Antibody Fv design against a PARP-type domain-containing protein

The target is a PARP-type domain-containing protein from unclassified Candidatus Rokubacteria, possibly a single domain of it.

Target sequence (residues carry no prefix): MDLQALLLLIRDKLQDGRLPYESIARVWSSPSDGETCDACETRIAKDQSVTEVTLAGDSRGGAAIPFHVVCFQLWDAERRAV

Starting Fv (heavy chain H:, light chain L:, each numbered sequentially): VH: EVQLQESGPSLVKPSQTLSLTCSVTGDSITSDWISWIRKFPGNKLEYMGYIKDSGTAHYHPSLKSRISITRDTSKNQHYLQLSSVTTEDTATYYCANKFLEYWGEGTLVTVSA VL: DIVLTQSPATLSVTPGDSVSLSCRASQSVIFVLHWYQQKSHESPRLLIKYAKDLESGIPSRFSGSGSGTDFTLSINSVETEDFGMYFCQQSNNWPGTFGGGTKLEIK

Co-folded model of the target and the binder:
């Protein structure tokens, strides 16, 4: 998926609540175990890193939200711009 | 509150396997991954690897051929094995939670002939 | 691996002085940079998480700032209990890495 298409998808998902605006409680990156990225909705290949986020609020019950590294950076930037 | 305590031998001979145990107690022990970190003489810290609550472990690339991190959830214990040690593996070894908020007391392991 | 370079290596001060410790990353870690204190014969203690967030129980004289590649830990009016080693640590990129540390010592 090209960068502009990804950015538009993230904006749509922020607007309709499929991605959160909440403040981050925790962030870390690790080797992927095949998680599905919450931004782009595709699997994170096992030779890539996953960035995982927990939210300061309870909207996701404390569950980690996985992202591709690039997707995390875009989501973080877009949620702050609102 | 999570409490962690490392245990194991303080002296290991070169070429042997270093084996350490991390005992975990506290309110949220089942929700955290356990990481292993070591501090070399001269204050250099190295993140060695971790094990998830699923049992999957990930290792620092420089250690991948010699390291094993495992656990026994019934005992709330985690184990570090480092094979083929040399004097360069002399360090204080710590276990910690995933976010490195709670650290064990650390245990000095000296590798010497 | 991301290299974290801390400066100065040693900082000699008198209690009551205010100081700043530097951590520079070899590439951007955005804001995923943490600060630890380690006194002799103790385990590292988390002071600041995510560049600027003070950990619970840490005195307000500690503060963090910066983003991207340049980060600062500030101690306003150093107290005798503050002497020891200070490390930065990043967890933005696998594997997580630590800086070489700054020793804060009494002048």
């Amino acid at each position: 998926m090209d960068l502009q298409a990804l950015l538009l998808l993230i904006r749509d998902k922020l607007q309709d609540g499929r991605l959160p605006y909440e403040s981050i409680a925790r962030v870390w990156s690790s080797p992927s175990d095949g998680e599905t990225c919450d931004a782009c909705e595709t699997r994170i290949a096992k030779d890539q890193s996953v960035t995982e986020v927990t939210l300061a609020g309870d909207s996701r019950g404390g569950a980690a939200i996985p992202f591709h590294v690039v997707c995390f950076q875009l989501w973080d930037a877009e949620r702050r711009a609102v | 509150e999570v409490q962690l305590q490392e245990s194991g031998p303080s002296l290991v001979k070169p070429s042997q396997t270093l084996s350490l145990t991390c005992s975990v107690t506290g309110d949220s022990i089942t929700s955290d991954w356990i990481s292993w970190i070591r501090k070399f003489p001269g204050n250099k810290l190295e993140y060695m690897g971790y094990i998830k609550d699923s049992g999957t472990a990930h290792y620092h690339p420089s250690l991948k051929s010699r390291i094993s991190i495992t656990r026994d959830t019934s005992k709330n214990q985690h184990y570090l094995q480092l094979s083929s040690v040399t004097t360069e593996d002399t360090a204080t070894y710590y276990c910690a939670n995933k976010f490195l908020e709670y650290w064990g007391e650390g245990t000095l392991v000296t590798v010497s002939a | 691996d991301i290299v974290l370079t801390q400066s100065p290596a040693t900082l000699s001060v008198t209690p009551g002085d205010s100081v700043s410790l530097s951590c520079r990353a070899s590439q951007s870690v955005i804001f995923v940079l943490h600060w630890y204190q380690q006194k002799s014969h103790e385990s590292p203690r988390l002071l600041i998480k995510y560049a600027k967030d003070l950990e619970s129980g840490i005195p307000s004289r500690f503060s963090g700032s910066g983003s991207g590649t340049d980060f600062t830990l500030s101690i306003n009016s150093v107290e005798t209990e503050d002497f020891g080693m200070y490390f930065c640590q990043q967890s933005n990129n696998w594997p997580g890495t630590f800086g070489g540390g700054t020793k804060l010592e009494i002048k």

All structures and binding outcomes here are computer predictions, with designs judged by a model's score for the interface and not by experiment.

The first candidate, L:Ser91Trp + L:Trp94Ser, is far inferior to the starting design by the score. Originally, L:Ser91 forms a backbone-to-backbone hydrogen bond with Ser29, and L:Trp94 lies against Ser30 and Pro31. The variant cannot be placed reliably on the target. Crowding at L:91 and the loss of a broad ring at L:94 are both plausible causes.

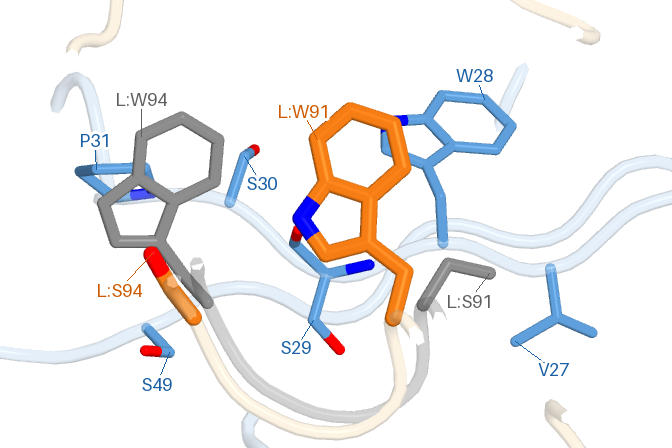
L:Ser91Trp + L:Trp94Ser laid onto the earlier pose near Ser29, Ser30 and Pro31, with old side chains gray, new ones orange and target residues blue. Here and below, any dashes link polar atoms that lie close in one sampled model; the description keeps to bonds found in a majority of the models.

With L:Phe31Val, the modelled interface deteriorates sharply. The phenylalanine in CDR-L1 rests on a hydrophobic patch formed by Ile24, Val27 and Phe72, whereas the valine variant has no dependable pose. Valine is also hydrophobic but probably too short to span the patch.

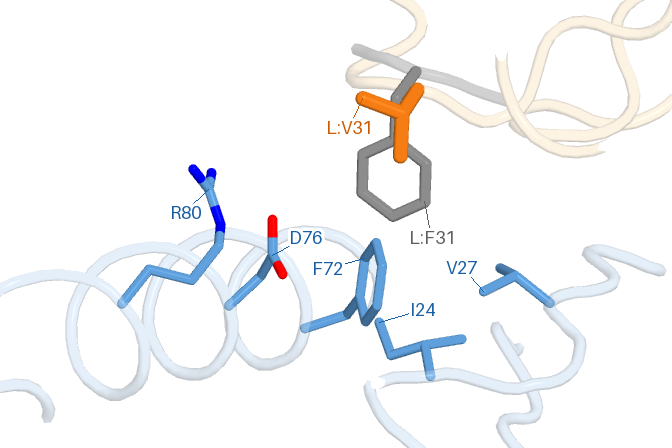
L:Phe31Val beside Ile24, Val27 and Phe72.

L:Phe31Arg + L:Gly96Glu is expected to be a stronger binder and becomes the running best. L:Arg31 trades the hydrophobic patch for a salt bridge with Asp76 and packing against Arg80, despite the nearby positive charges of Arg79 and Arg80. In CDR-L3, where glycine made no lasting contact, L:Glu96 hydrogen bonds to the Ser29 backbone. L:Val32 gains contact with Phe72, while H:Lys52 and H:His58 lose their bonds to Asp33. Arginine's reach and the new bond to the strand could each help, and their shares cannot be separated.

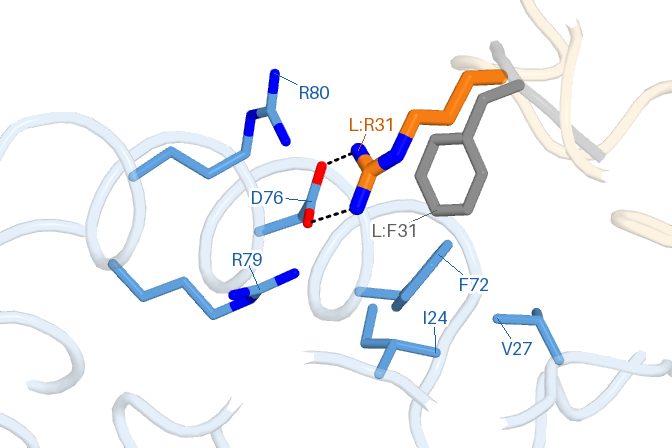
L:Phe31Arg with Ile24, Val27, Phe72, Asp76, Arg79 and Arg80.

The predicted effect of H:Lys98Gln is strongly negative. This CDR-H3 lysine lies against Trp28, which glutamine only grazes. A long aliphatic chain ending in a positive charge suits an indole ring, and glutamine is both shorter and neutral. H:Lys52 forms salt bridges with Asp33 and Glu35 in this model, evidently without making up the loss.

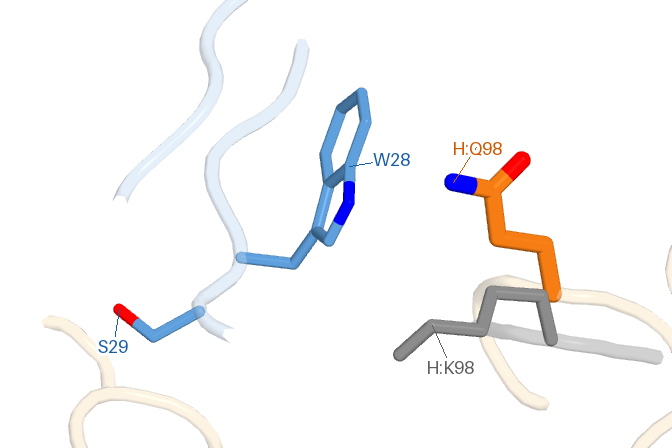
H:Lys98Gln next to Trp28 and Ser29.

L:Ile30Gln leaves the score essentially unchanged, and the running best keeps its isoleucine. That residue packs against Phe72 and Gln73 on the target's helix, while glutamine makes only glancing contact with them. This packing seems dispensable, although new salt bridges from H:Lys52 may offset a cost.

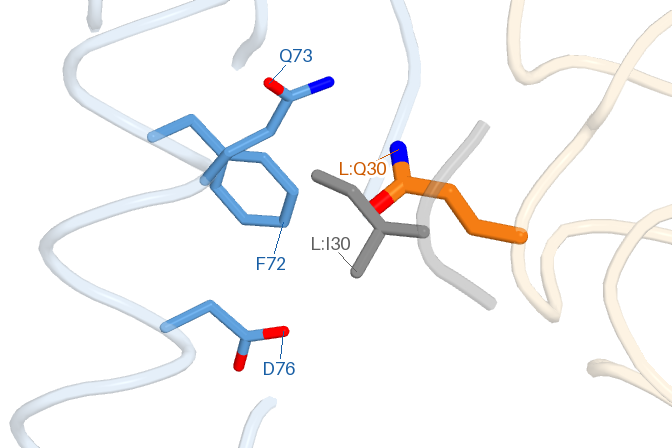
L:Ile30Gln near Phe72, Gln73 and Asp76.

H:Phe99Arg + L:Ser91Asn is expected to be a much weaker binder. H:Phe99 had covered Arg26 and Trp28, and L:Ser91 had hydrogen bonded to Ser29, but the model now finds no convincing arrangement. Arginine would bring a like charge next to Arg26, and asparagine adds bulk close to the strand. Either could be responsible.

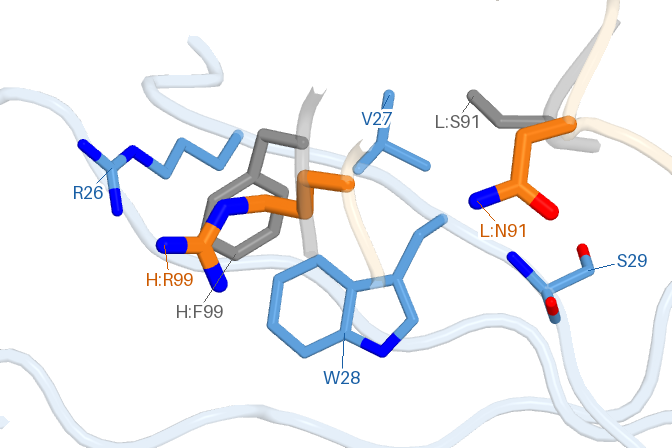
L:Ser91Asn and H:Phe99Arg along Arg26, Val27, Trp28 and Ser29.

For H:Thr56Lys + L:Ser91His, the modelled interface deteriorates. H:Lys56 reaches Asp33 from CDR-H2, where threonine had no persistent contact. L:His91 keeps the backbone pairing with Ser29, adds a hydrogen bond to the Val27 backbone and packs against Trp28. However, H:Lys98 leaves Trp28, and L:Ile30 leaves Phe72 and Gln73. The histidine may be displacing a more useful partner of Trp28, though it is not tested alone.

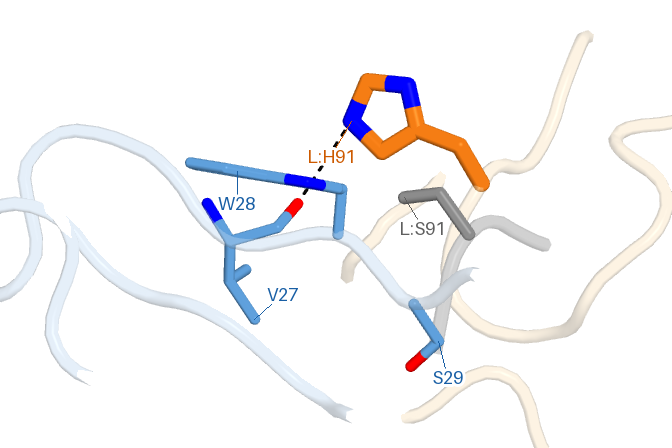
L:Ser91His with Val27, Trp28 and Ser29.

L:Trp94His is far inferior by the score. In the running best, this tryptophan stretches over Ser29, Ser30 and Pro31, while its backbone hydrogen bonds to Ser29 and Ser49. Histidine retains only the packing with Pro31. The smaller ring probably covers too little of the strand to hold CDR-L3 in position.

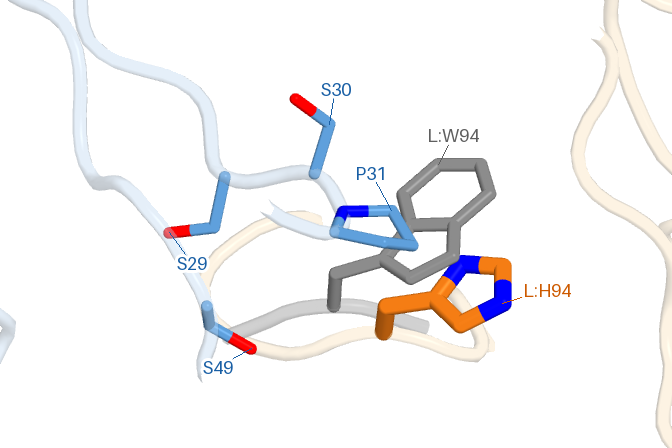
L:Trp94His with Ser29, Ser30, Pro31 and Ser49.

L:Trp94Asn has a large negative predicted effect. With a small amide replacing the indole over Ser29 to Pro31, no reliable complex emerges. Together with the histidine result, this suggests that the position needs a broad packing surface, which hydrogen-bonding ability cannot replace.

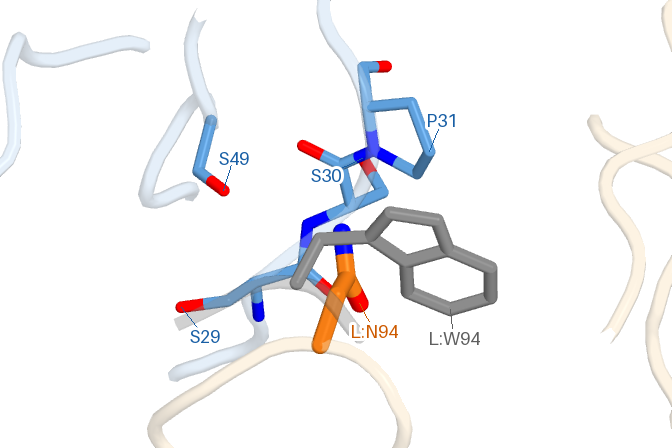
L:Trp94Asn near Ser29, Ser30, Pro31 and Ser49.

With H:Lys98Leu + L:Ser91Phe, the expected binding is much weaker. The pair alters the lysine on Trp28 and the serine bonded to Ser29, and the pose becomes uncertain. Leucine lacks lysine's reach and charge, and phenylalanine may crowd the strand. Every larger residue tried at L:91 so far belongs to an inferior candidate, but always alongside another substitution.

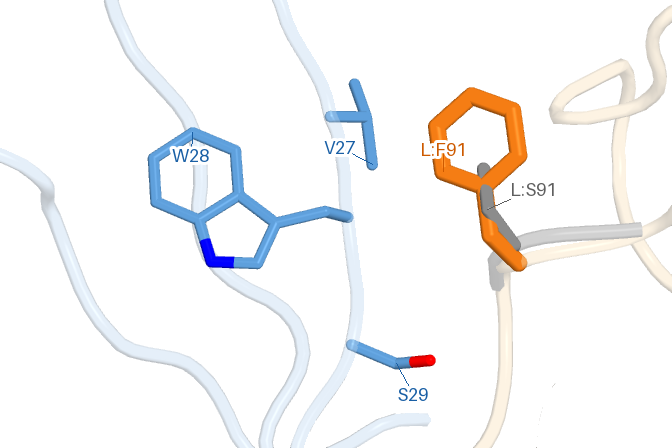
L:Ser91Phe laid onto the earlier pose beside Val27, Trp28 and Ser29.

H:Trp33Phe + H:Lys98Leu makes the modelled interface deteriorate severely. Both original residues pack against Trp28, one from CDR-H1 and one from CDR-H3, and the variant yields no trustworthy pose. Shrinking two sides of the enclosure around that ring is a likely explanation. Because H:Lys98Leu appears in the previous candidate too, little can be concluded about H:Trp33Phe itself.

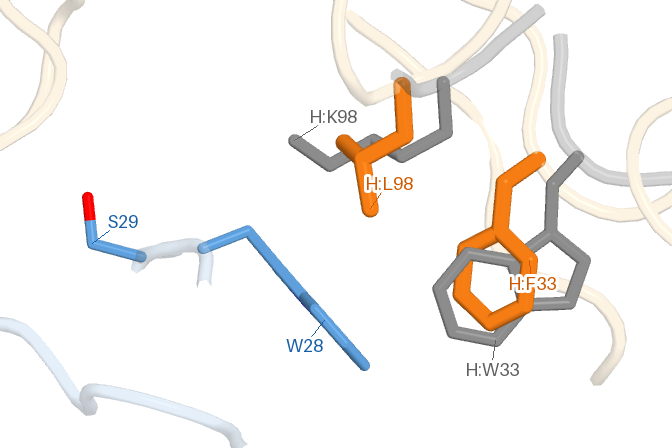
H:Lys98Leu and H:Trp33Phe around Trp28 and Ser29.

H:Phe99Pro is inferior to the running best by the score. Proline still contacts Arg26 and Trp28, as phenylalanine did, but L:Arg31 loses its salt bridge with Asp76 and L:Tyr50 its hydrogen bond to the Val27 backbone. Proline offers no aromatic face and constrains the loop, so it may seat the Fv differently. A new salt bridge from H:Asp32 to Arg26 does not appear to compensate.

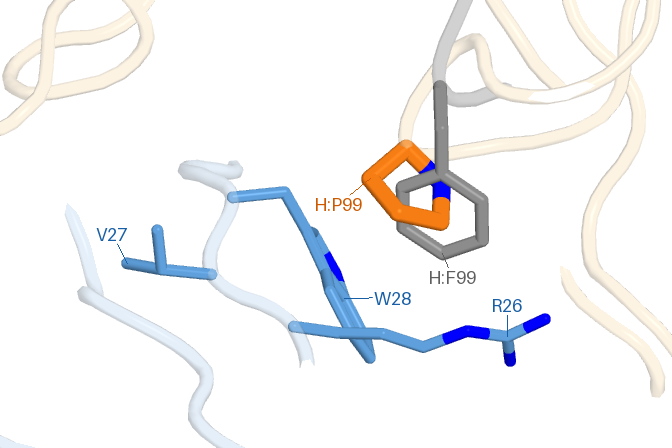
H:Phe99Pro with Arg26, Val27 and Trp28.

The predicted effect of H:Phe99Leu + L:Ile30Leu is heavily negative. H:Leu99 keeps the contacts with Arg26 and Trp28, while L:Leu30 leaves Phe72 and just brushes Gln73. Since glutamine was tolerated at L:30, suspicion falls on H:99, where an aromatic ring may suit the arginine and tryptophan better than an aliphatic chain. The contacts do not explain why this pair fares worse than proline.

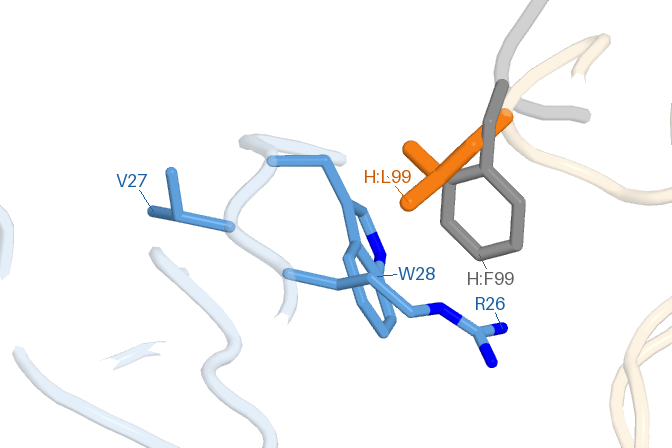
H:Phe99Leu with Arg26, Val27 and Trp28.

H:Tyr50Ser + L:Glu96Phe is expected to be a weaker binder. The tyrosine lightly touches Trp28 to Ser30, and serine makes no sustained contact. L:Phe96 packs against Trp28 and Ser29 but gives up glutamate's hydrogen bond to the Ser29 backbone. That backbone may prefer a polar partner, although losing the tyrosine could also account for the decline.

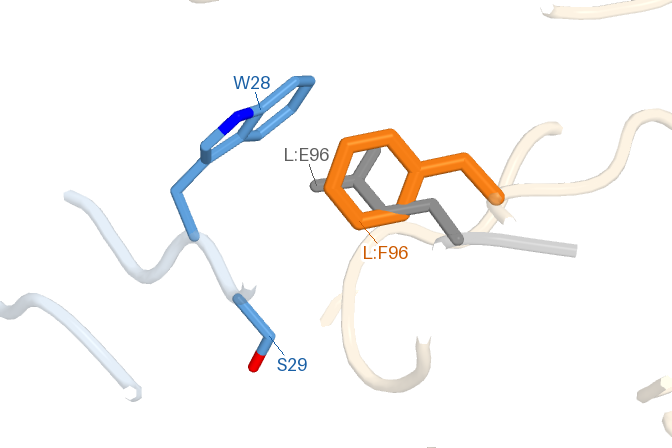
L:Glu96Phe beside Trp28 and Ser29.

H:Trp33Gln + H:Glu101Thr is far inferior by the score. H:Gln33 no longer holds Trp28, and H:Thr101 has only marginal contact with Arg26, where glutamate formed a salt bridge. L:Trp94 also loses its backbone bond to Ser29. Aromatic packing and charge pairing disappear together, so the cost of each is unknown.

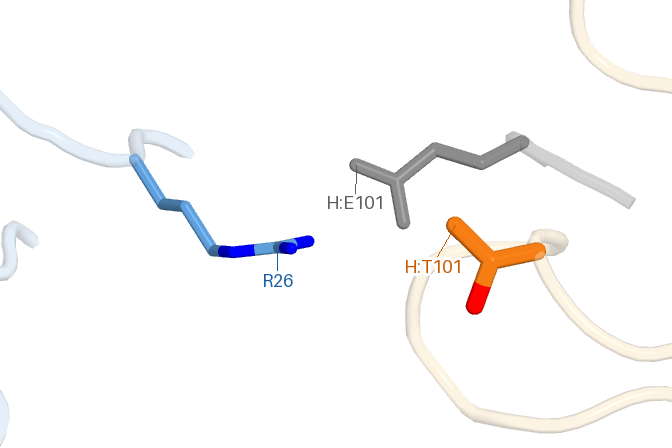
H:Glu101Thr next to Arg26.

With L:Asn92Leu, the modelled interface improves, and this candidate becomes the running best. The hydrogen bond from this CDR-L3 position to Thr51 uses the binder's backbone and survives the substitution. Leucine adds packing against Val69 and Phe72, a nonpolar surface that presumably suits it better than an amide. H:Lys98 also gains a hydrogen bond to the Ser29 backbone, and L:Asn93 exchanges its bond to Ser29 for one to Ser49.

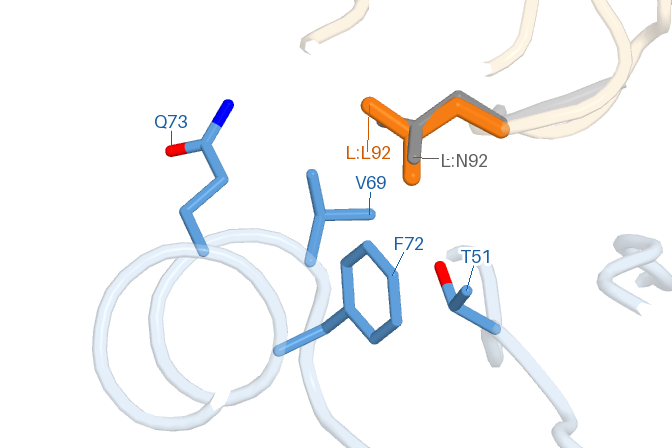
L:Asn92Leu with Thr51, Val69, Phe72 and Gln73.

L:Val29Leu + L:Ile30Gly has a large positive predicted effect and is carried forward. L:Val29 had no regular target contact and L:Ile30 packed against Phe72 and Gln73, while both replacements merely skim Gln73. The clearer change is in CDR-L2, where L:Tyr50 gives up its bond to the Val27 backbone, packs against Ile24 and hydrogen bonds to Asp76 and Arg79. A reshaped CDR-L1 may let the light chain settle differently against the helix, but neither substitution can be credited alone.

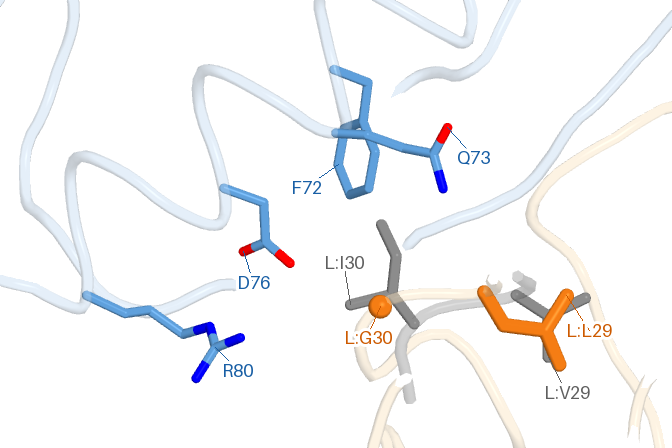
L:Ile30Gly and L:Val29Leu near Phe72, Gln73, Asp76 and Arg80.

The best design overall combines L:Val29Leu + L:Ile30Gly + L:Phe31Arg + L:Asn92Leu + L:Gly96Glu with an unchanged heavy chain. It is far superior to the start by the score, and its interface is predicted with confidence.

Final Fv: VH: EVQLQESGPSLVKPSQTLSLTCSVTGDSITSDWISWIRKFPGNKLEYMGYIKDSGTAHYHPSLKSRISITRDTSKNQHYLQLSSVTTEDTATYYCANKFLEYWGEGTLVTVSA VL: DIVLTQSPATLSVTPGDSVSLSCRASQSLGRVLHWYQQKSHESPRLLIKYAKDLESGIPSRFSGSGSGTDFTLSINSVETEDFGMYFCQQSLNWPETFGGGTKLEIK

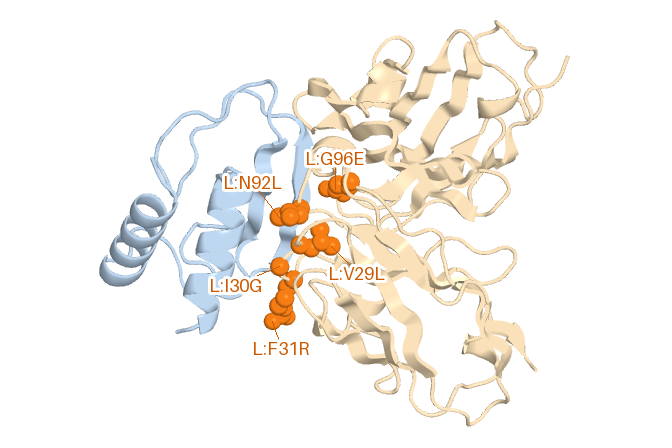
The whole final complex, with the target pale blue, the binder pale orange and side chains that differ from the start as orange spheres.

The predictions favor a binder that grips the strand from Arg26 to Pro31. Trp28 is best surrounded by the aromatic H:Trp33 and H:Phe99 and the long, positive H:Lys98, with the acidic H:Glu101 paired to Arg26. A large indole at L:94 covers Ser29 to Pro31, while a small L:Ser91 and a polar L:Glu96 hydrogen bond to the strand. The support is firmest for H:Lys98, H:Phe99 and L:Trp94, each of which is tested alone.

On the helix, the predictions favor leucine at L:92 against Val69 and Phe72, tyrosine at L:50 bonded to Asp76 and Arg79, and glycine at L:30 together with leucine at L:29. L:31 appears to need reach more than a particular charge pair, since its arginine packs against Arg80 in the final model without the earlier salt bridge to Asp76. They disfavor a short residue at L:31, smaller side chains at L:94 or around Trp28 and, less certainly, added bulk at L:91. Extra contacts with Asp33 and Glu35 recur in inferior candidates and are unlikely to repay a looser hold on the strand.